# Nanobody variants against hydrogenase assembly protein HupF

The binder covered a patch of strands and loops on hydrogenase assembly protein HupF, where exposed aromatic and aliphatic side chains lay beside a few small polar ones. The binder was a nanobody (VHH), and residues were numbered sequentially along each chain, not by an antibody scheme. All structures and binding effects described here were computed, not measured.

Target sequence: MCLGIPGRIVEIVDDSFDIAKVEVSGVKRNVSITLVRAEGIAPGDWVLVHVGFAMSKINEQEAMETQKALKLMGDPYTDELAMFHKSQIE

Starting nanobody: EVQLVESGGGLVQPGRSLTLSCAASGFTSDNSQMGWYRQAPGKQRELVAAIVFDRTKYADSVKGRFTISRDNAKNSIYLQMNSLRPEDTALYYCARLDFSYVKEIIVWGQGTQVTVSS

Modelled complex:
Amino acid sequence: MCLGIPGRIVEIVDDSFDIAKVEVSGVKRNVSITLVRAEGIAPGDWVLVHVGFAMSKINEQEAMETQKALKLMGDPYTDELAMFHKSQIE
Amino acid sequence: EVQLVESGGGLVQPGRSLTLSCAASGFTSDNSQMGWYRQAPGKQRELVAAIVFDRTKYADSVKGRFTISRDNAKNSIYLQMNSLRPEDTALYYCARLDFSYVKEIIVWGQGTQVTVSS
């Protein structure tokens, strides 16, 4: 089971292959939204991201609560942030 | 470089089954998405099924009839297509999306034709 981090959709980058730009803690990366696209993805929406893939759509309250819980966990949060950084290059 | 080779297409009667295969070769990252897309003449390419880690996604039109699977040892994905309908007629493409620390890479296969008719 993959641990996901909350990220906010900034823009849709490639409609043909379901790629969106997602922001996590001020860092923006391209993310595959194939798994969640049918749920309606638009700028401002929140998703849980694991290694460059949006795993589920969440609302803002869920995002905030998840971020709070993840920060309390320490190493798992740091690991997911590192994977997010690693998942996309300009 | 990653290369994708599809096989298994053909002409089948409605209600029958067909299995598509897609073999990938070349360097791959740990982070990948693979999937099947299809394009009928004059239509836009549409997602049929995708697999990301242990998660799968299907187009509504094929849910319950098609199953995507992956064999990591063979670096391959498969599409089991059951209860085929004439509207499933299309050129079926395998696609791979790799997120590497350098850049995202999108690779398409050449396609395999599936024709469903009496």

In the starting model, binder Q33, V52, F53 and F99 gathered around target F53. Binder R55 lay against target L35 and M55, while binder I106 and W108 covered target F17. Each mutant was built from, and compared with, the best design up to that point, called the baseline. Edits always refer to the binder.

1. The first mutant carried S32N in CDR1 and T56N in CDR2. Binder S32 had only grazed target F53, and T56 had no persistent contact. The mutant was superior by the score and became the baseline. Binder N32 still just brushed target F53 and N56 found no steady partner, so the contacts did not explain the gain.

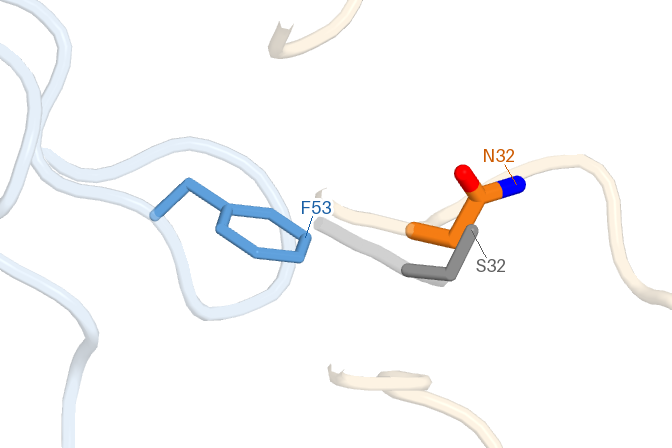
S32N beside target F53, with the old side chain in gray, the new one in orange and the target in blue. Dashes in these pictures mark polar contacts in a single prediction; only those that persist from model to model count as bonds in the text.

2. N32S was paired with V102G in CDR3. Binder N32 had been in light contact with target F53, and V102 with target Q88. By the score this pair was inferior, and the baseline stood. The mutant could not be placed reliably on the target, leaving no new contacts to read and no way to divide the loss between the edits.

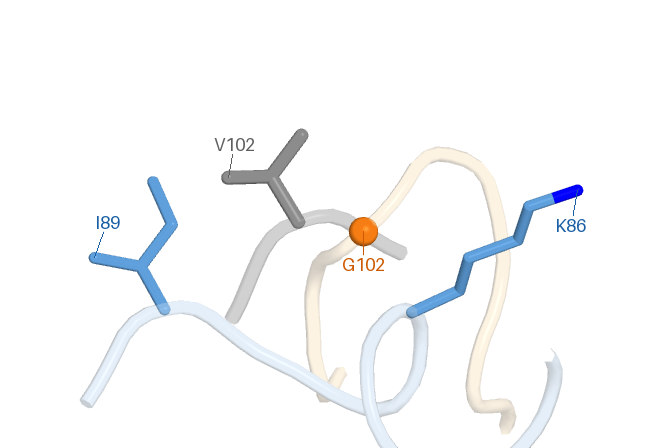
V102G, overlaid on the earlier design's pose, with target K86 and I89.

3. N32E and V102T changed the same two positions, at the fringes of target F53 and Q88. The result was far inferior by the score and was not kept. No dependable binding geometry emerged. A negative charge beside the target's aromatic ring may have been unfavorable, although the threonine could also have contributed.

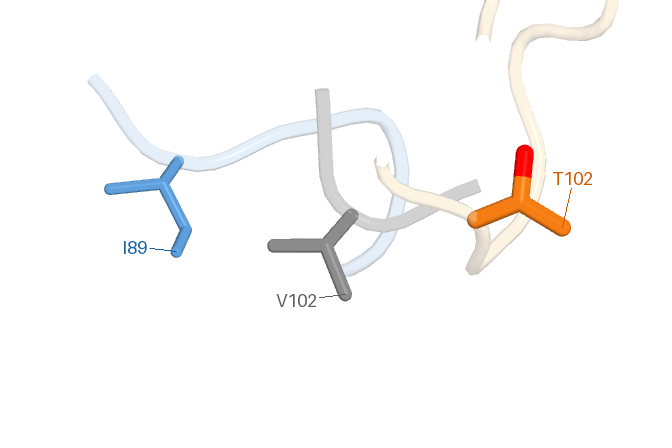
V102T near target I89, superimposed on the earlier design's pose.

4. Three CDR3 edits came together: Y101K, V102A and E104D. Binder Y101 and V102 had skimmed target S87 and Q88, respectively, while E104 had rested on target I19. This mutant proved far inferior by the score, and its position on the target was uncertain. Aspartate is one methylene shorter than glutamate and might have reached target I19 less well, but that effect was not separated from the other two edits.

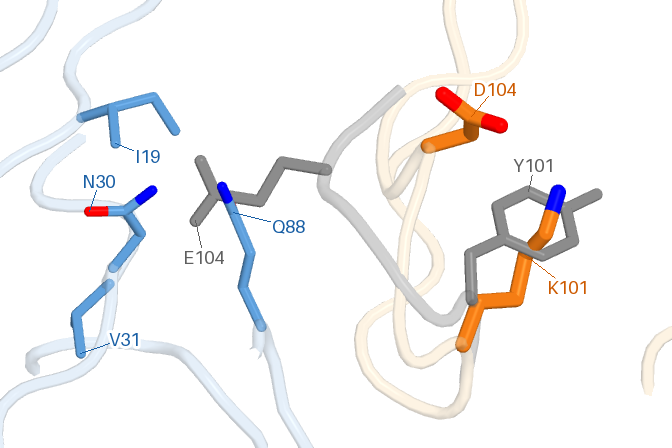
E104D and Y101K with target I19, N30, V31 and Q88.

5. Q33T was combined with K57M and V102L. Binder Q33, in CDR1, had hydrogen-bonded to target S32 and T34 and packed against target T34 and F53. Binder K57, in CDR2, had only glancing contacts with target T34, L35 and A38, as V102 had with target Q88. By the score, the combination was far inferior to the baseline. It gave no trustworthy complex, possibly because threonine was too short to make the glutamine's hydrogen bonds.

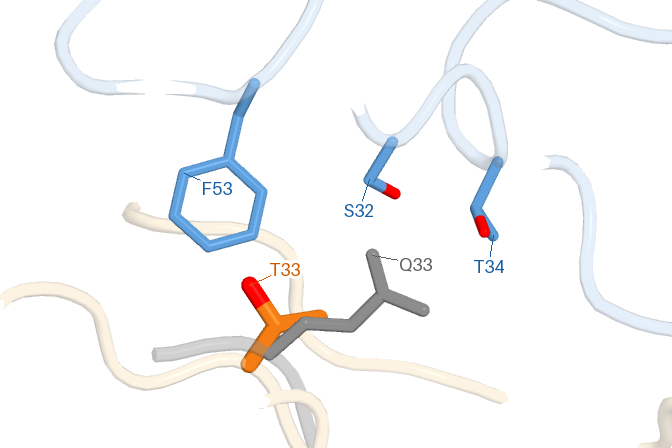
Q33T, laid onto the earlier design's pose, with target S32, T34 and F53.

6. N32S appeared again, this time with S100D in CDR3. Binder N32 had sat at the edge of target F53, and S100 had made no lasting contact. The mutant came out far inferior by the score, with no well-defined placement, so the first mutant remained the baseline. Both mutants that restored serine at binder position 32 had lost ground, suggesting that asparagine suited it better, though neither tested that edit alone.

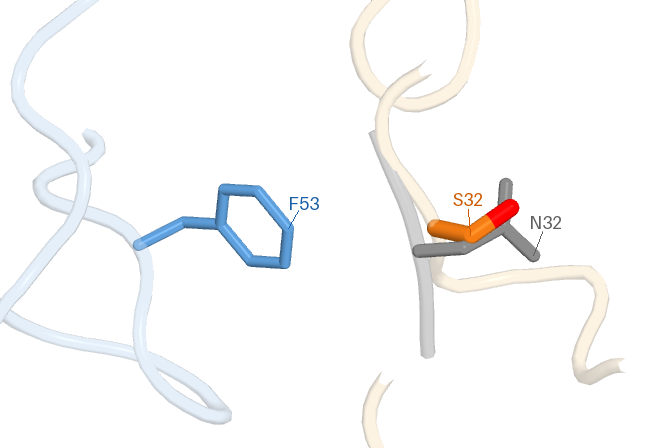
N32S next to target F53.

7. This mutant combined N56T, S100D and V102G. Neither binder N56 nor S100 had a steady partner, and V102 had only brushed target Q88. It was superior by the score, and all three edits were carried forward. Binder T56 now lightly touched target L35, and D100 grazed target S87. Binder G102 lay loosely against target R29, N30 and the stretch from K86 to I89, while binder L97 gained packing on target I19. Removing the branched valine may have let CDR3 settle closer to the surface. However, S100D and V102G had each appeared in an inferior mutant alongside N32S, so their effects were probably either outweighed there or dependent on the rest of the sequence.

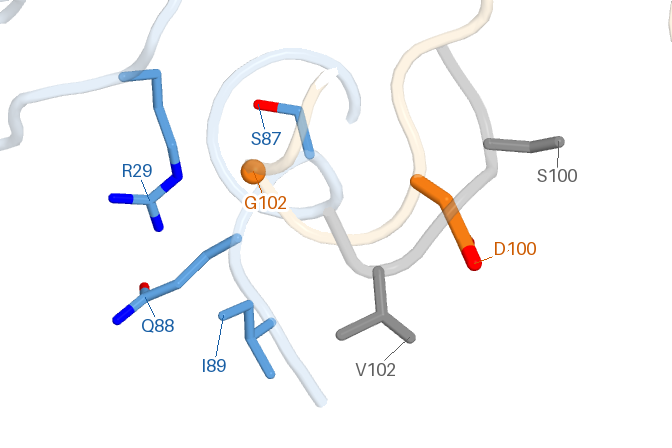
V102G and S100D with target R29, S87, Q88 and I89, the old binder overlaid on the new pose.

8. Q33E, V52I and G102D altered one residue in each CDR. Binder Q33 had supplied the hydrogen bonds to target S32 and T34, V52 had packed against target L35 and F53, and G102 had skirted target R29, N30 and K86 to I89. The score put this mutant far inferior to the baseline. No reliable pose was obtained. Although the first two edits looked conservative, glutamate lacks the amide donor of glutamine, and isoleucine's extra carbon may have crowded a close fit.

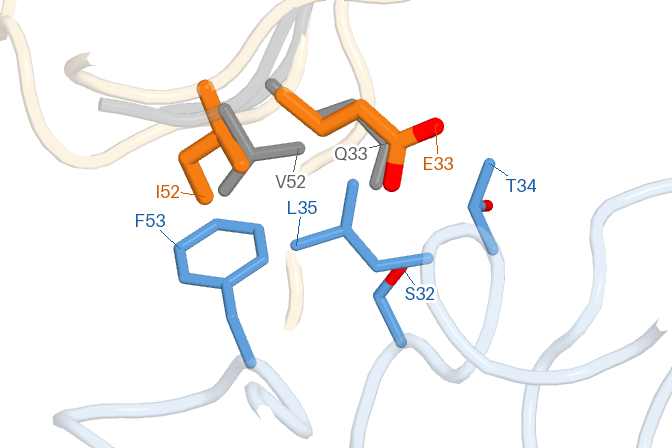
Q33E and V52I, set on the earlier design's pose, with target S32, T34, L35 and F53.

9. Q33I and V52F replaced two residues that had flanked target F53, one bonded to target S32 and T34 and the other resting on target L35. This pair too was far inferior by the score, and its binding mode was unresolved. An isoleucine side chain cannot form hydrogen bonds, and phenylalanine needs much more room than valve. Either could have accounted for the loss.

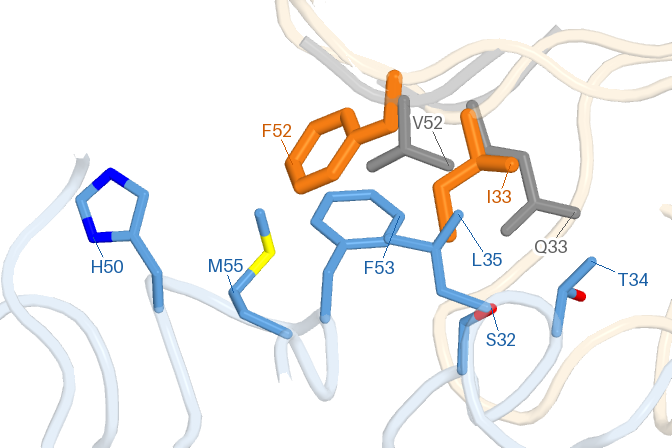
V52F and Q33I on the earlier design's pose, among target S32, T34, L35, H50, F53 and M55.

10. Q33S was made with D100N. Binder Q33 had engaged target S32, T34 and F53, whereas D100 had scarcely reached target S87. The outcome was far inferior by the score, and the seventh mutant stayed as the baseline. Again the model gave no credible arrangement. Threonine, glutamate, isoleucine and serine at binder position 33 had now all accompanied large losses. That pointed to a need for both the length and the neutral amide of glutamine, though other edits were always present.

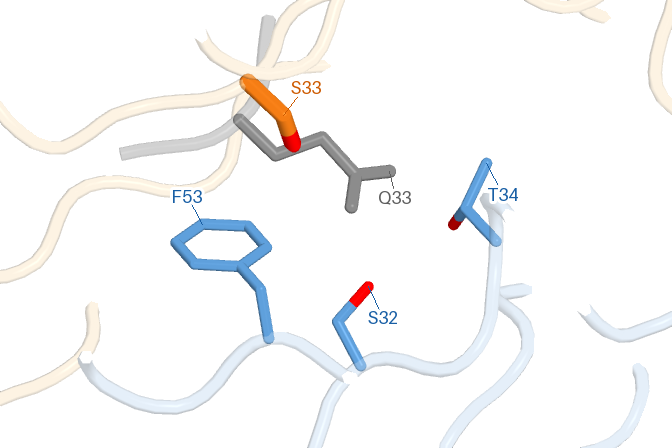
Q33S with target S32, T34 and F53.

11. F53Y in CDR2 was joined by G102I. Binder F53 had packed against target H50, F53 and M55, and G102 had made light contacts around target N30 and S87. The mutant was inferior by the score and was set aside. Binder Y53 kept target H50 and F53 but exchanged target M55 for C2, while I102 grazed only target Q88. Binder L97 and E104 came away from target I19, and binder F99 from target N30. The added hydroxyl may have shifted the ring on its largely nonpolar patch, and the bulky isoleucine may have lifted CDR3.

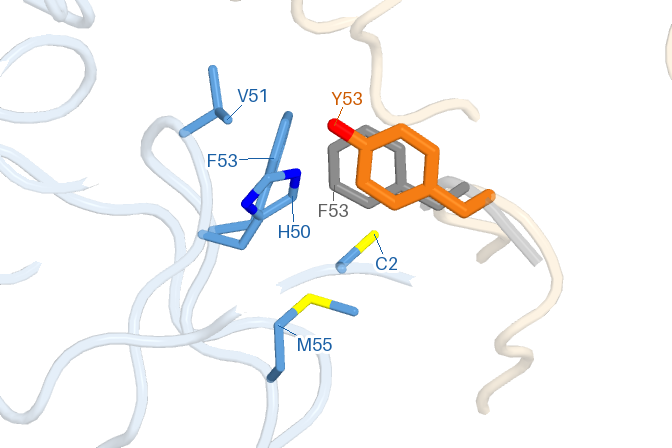
Binder edit F53Y with target C2, H50, V51, F53 and M55.

12. The edits here were N32P and Y101G. Binder N32 had barely met target F53. In this baseline, binder Y101 had packed on target K86 and I89 and shared a backbone-to-backbone hydrogen bond with K86. Superior by the score, the mutant became the baseline. Binder P32 packed against target F53, and G101 kept the backbone bond without any side chain. Binder F53 gained contact with target I89, and D100 formed a hydrogen bond to target Q88. In exchange, binder N31 and Q33 lost their packing on target V51 and T34, respectively. Proline plausibly offered the target's aromatic ring a rigid, nonpolar neighbor, while removing the tyrosine may have freed target I89 to meet CDR2.

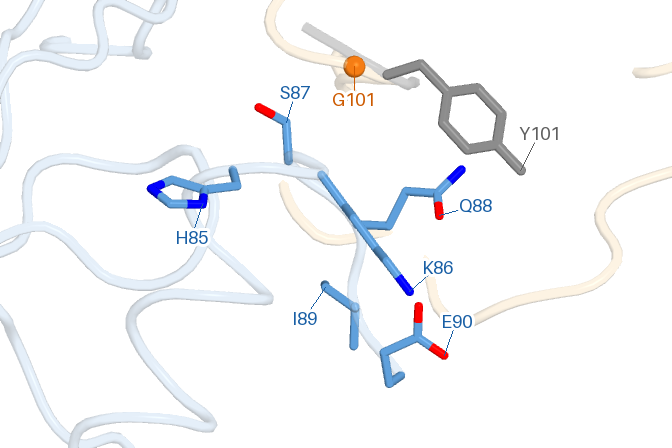
Y101G alongside target H85, K86, S87, Q88, I89 and E90.

13. G101D, G102D and E104P all fell in CDR3. Through their backbones, binder G101 had bonded to target K86, and G102 to target N30 and S87. Binder E104 had packed on target I19 and hydrogen-bonded to target N30. By the score the mutant was inferior, leaving the baseline unchanged. Binder D102 formed a salt bridge with target K21, packed on target R29 and N30, and remained hydrogen-bonded to N30. Yet the bonds to target K86 and S87 were gone, D101 made only faint contacts, and P104 retained just the packing on target I19. Binder F53 also lost target I89, and F99 lost target G52 and S87. The new charge pair apparently did not repay this wider loosening.

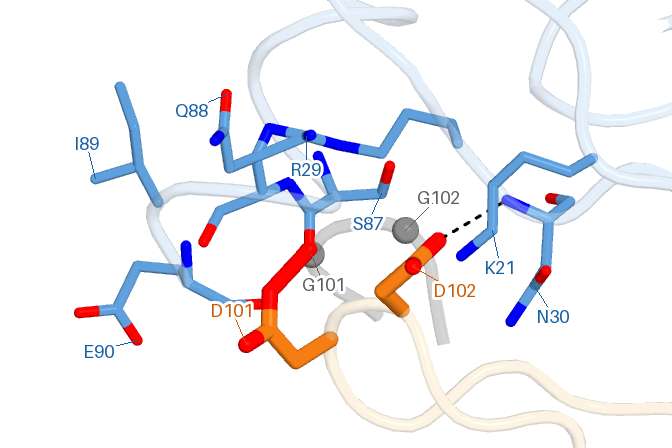
G102D and G101D with target K21, R29, N30 and S87 to E90.

14. N31D, V52L and G102P were introduced together. Binder N31, in CDR1, had no stable contact, V52 had sat against target L35 and F53, and G102 had made backbone bonds to target N30 and S87. The mutant ranked as far inferior by the score and could not be positioned with confidence. Proline has no backbone amide hydrogen and restricts loop shape, so it may have disrupted those bonds. Leucine may also have overfilled the valine's space.

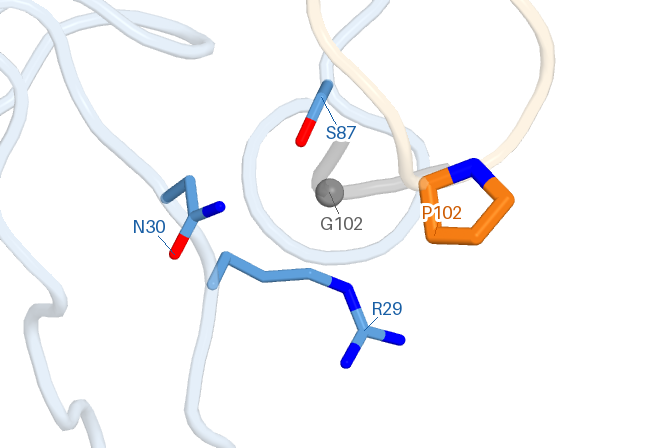
G102P, placed on the earlier design's pose, with target R29, N30 and S87.

15. A95V, L97I and G101A made small nonpolar changes in CDR3. Binder A95 and L97 had both packed on target F17, and G101 had held the backbone bond to target K86. This set was superior by the score and was adopted as the baseline. All three new residues kept those contacts. Binder framework residue R45 gained a hydrogen bond to target S16, while F99 lost its packing on target S87. The beta-branched side chains may have fitted more snugly around target F17, but no edit was isolated.

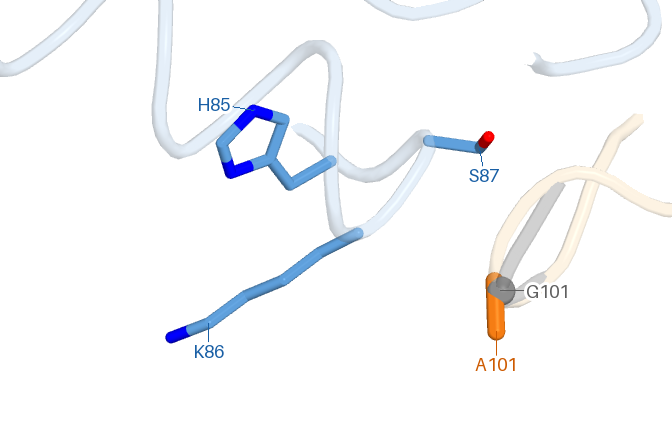
G101A beside target H85, K86 and S87.

16. V52E was paired with D98F in CDR3. Binder V52 had packed against target L35 and F53, and D98 had only skimmed the latter. The mutant was far inferior by the score, and the baseline was retained. No convincing complex was predicted. A carboxylate between two hydrophobic side chains would probably be costly, and glutamate, like every other replacement tried for V52, was larger than valine. A contribution from D98F could not be excluded.

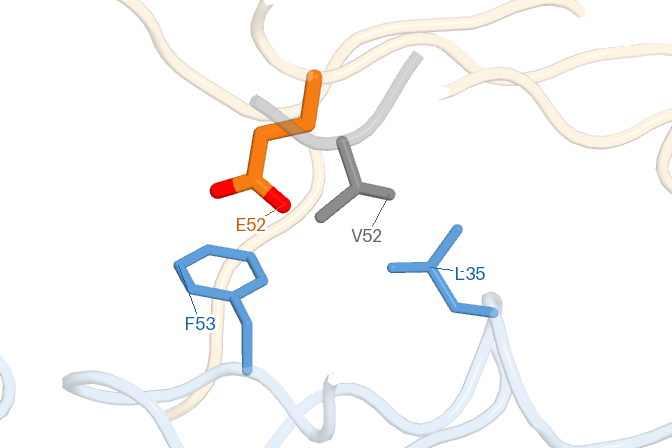
V52E, overlaid on the earlier design's pose, with target L35 and F53.

The best design overall was mutant 15, which differed from the start by S32P, A95V, L97I, S100D, Y101A and V102G. It was far superior to the start by the score, and its interface was predicted with confidence.

Final nanobody: EVQLVESGGGLVQPGRSLTLSCAASGFTSDNPQMGWYRQAPGKQRELVAAIVFDRTKYADSVKGRFTISRDNAKNSIYLQMNSLRPEDTALYYCVRIDFDAGKEIIVWGQGTQVTVSS

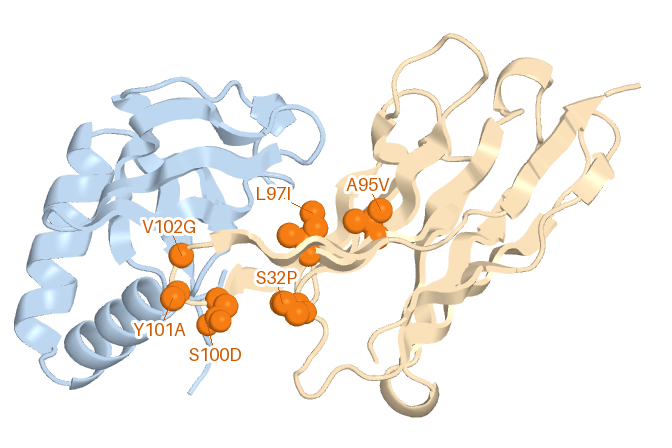
The whole final complex, with the target in pale blue, the binder in pale orange and the side chains that differ from the start as orange spheres.

The predictions favored a binder that surrounded two target phenylalanines. Target F53 was enclosed by binder P32, Q33, V52, F53 and F99, with binder R55 covering target L35 and M55 nearby. This region appeared to want glutamine at binder position 33 to bond with target S32 and T34, compact nonpolar residues at 32 and 52, and phenylalanine at 53. Target F17 was met by the branched side chains of binder V95, I97 and I106, together with framework Y37, R45 and W108. Several of these residues, including the widely contacting F99, were never varied, so their importance rested on modelled contacts alone.

Along CDR3, the predictions favored alanine or glycine at binder position 101 and glycine at 102, where the backbone bonded to target K86, N30 and S87. Binder D100 and E104 added hydrogen bonds to target Q88 and N30. With the caution that every mutant carried more than one edit, the predictions argued against replacing binder Q33, enlarging or charging V52, shortening E104, and putting bulk, charge or proline at position 102, even where a salt bridge could form.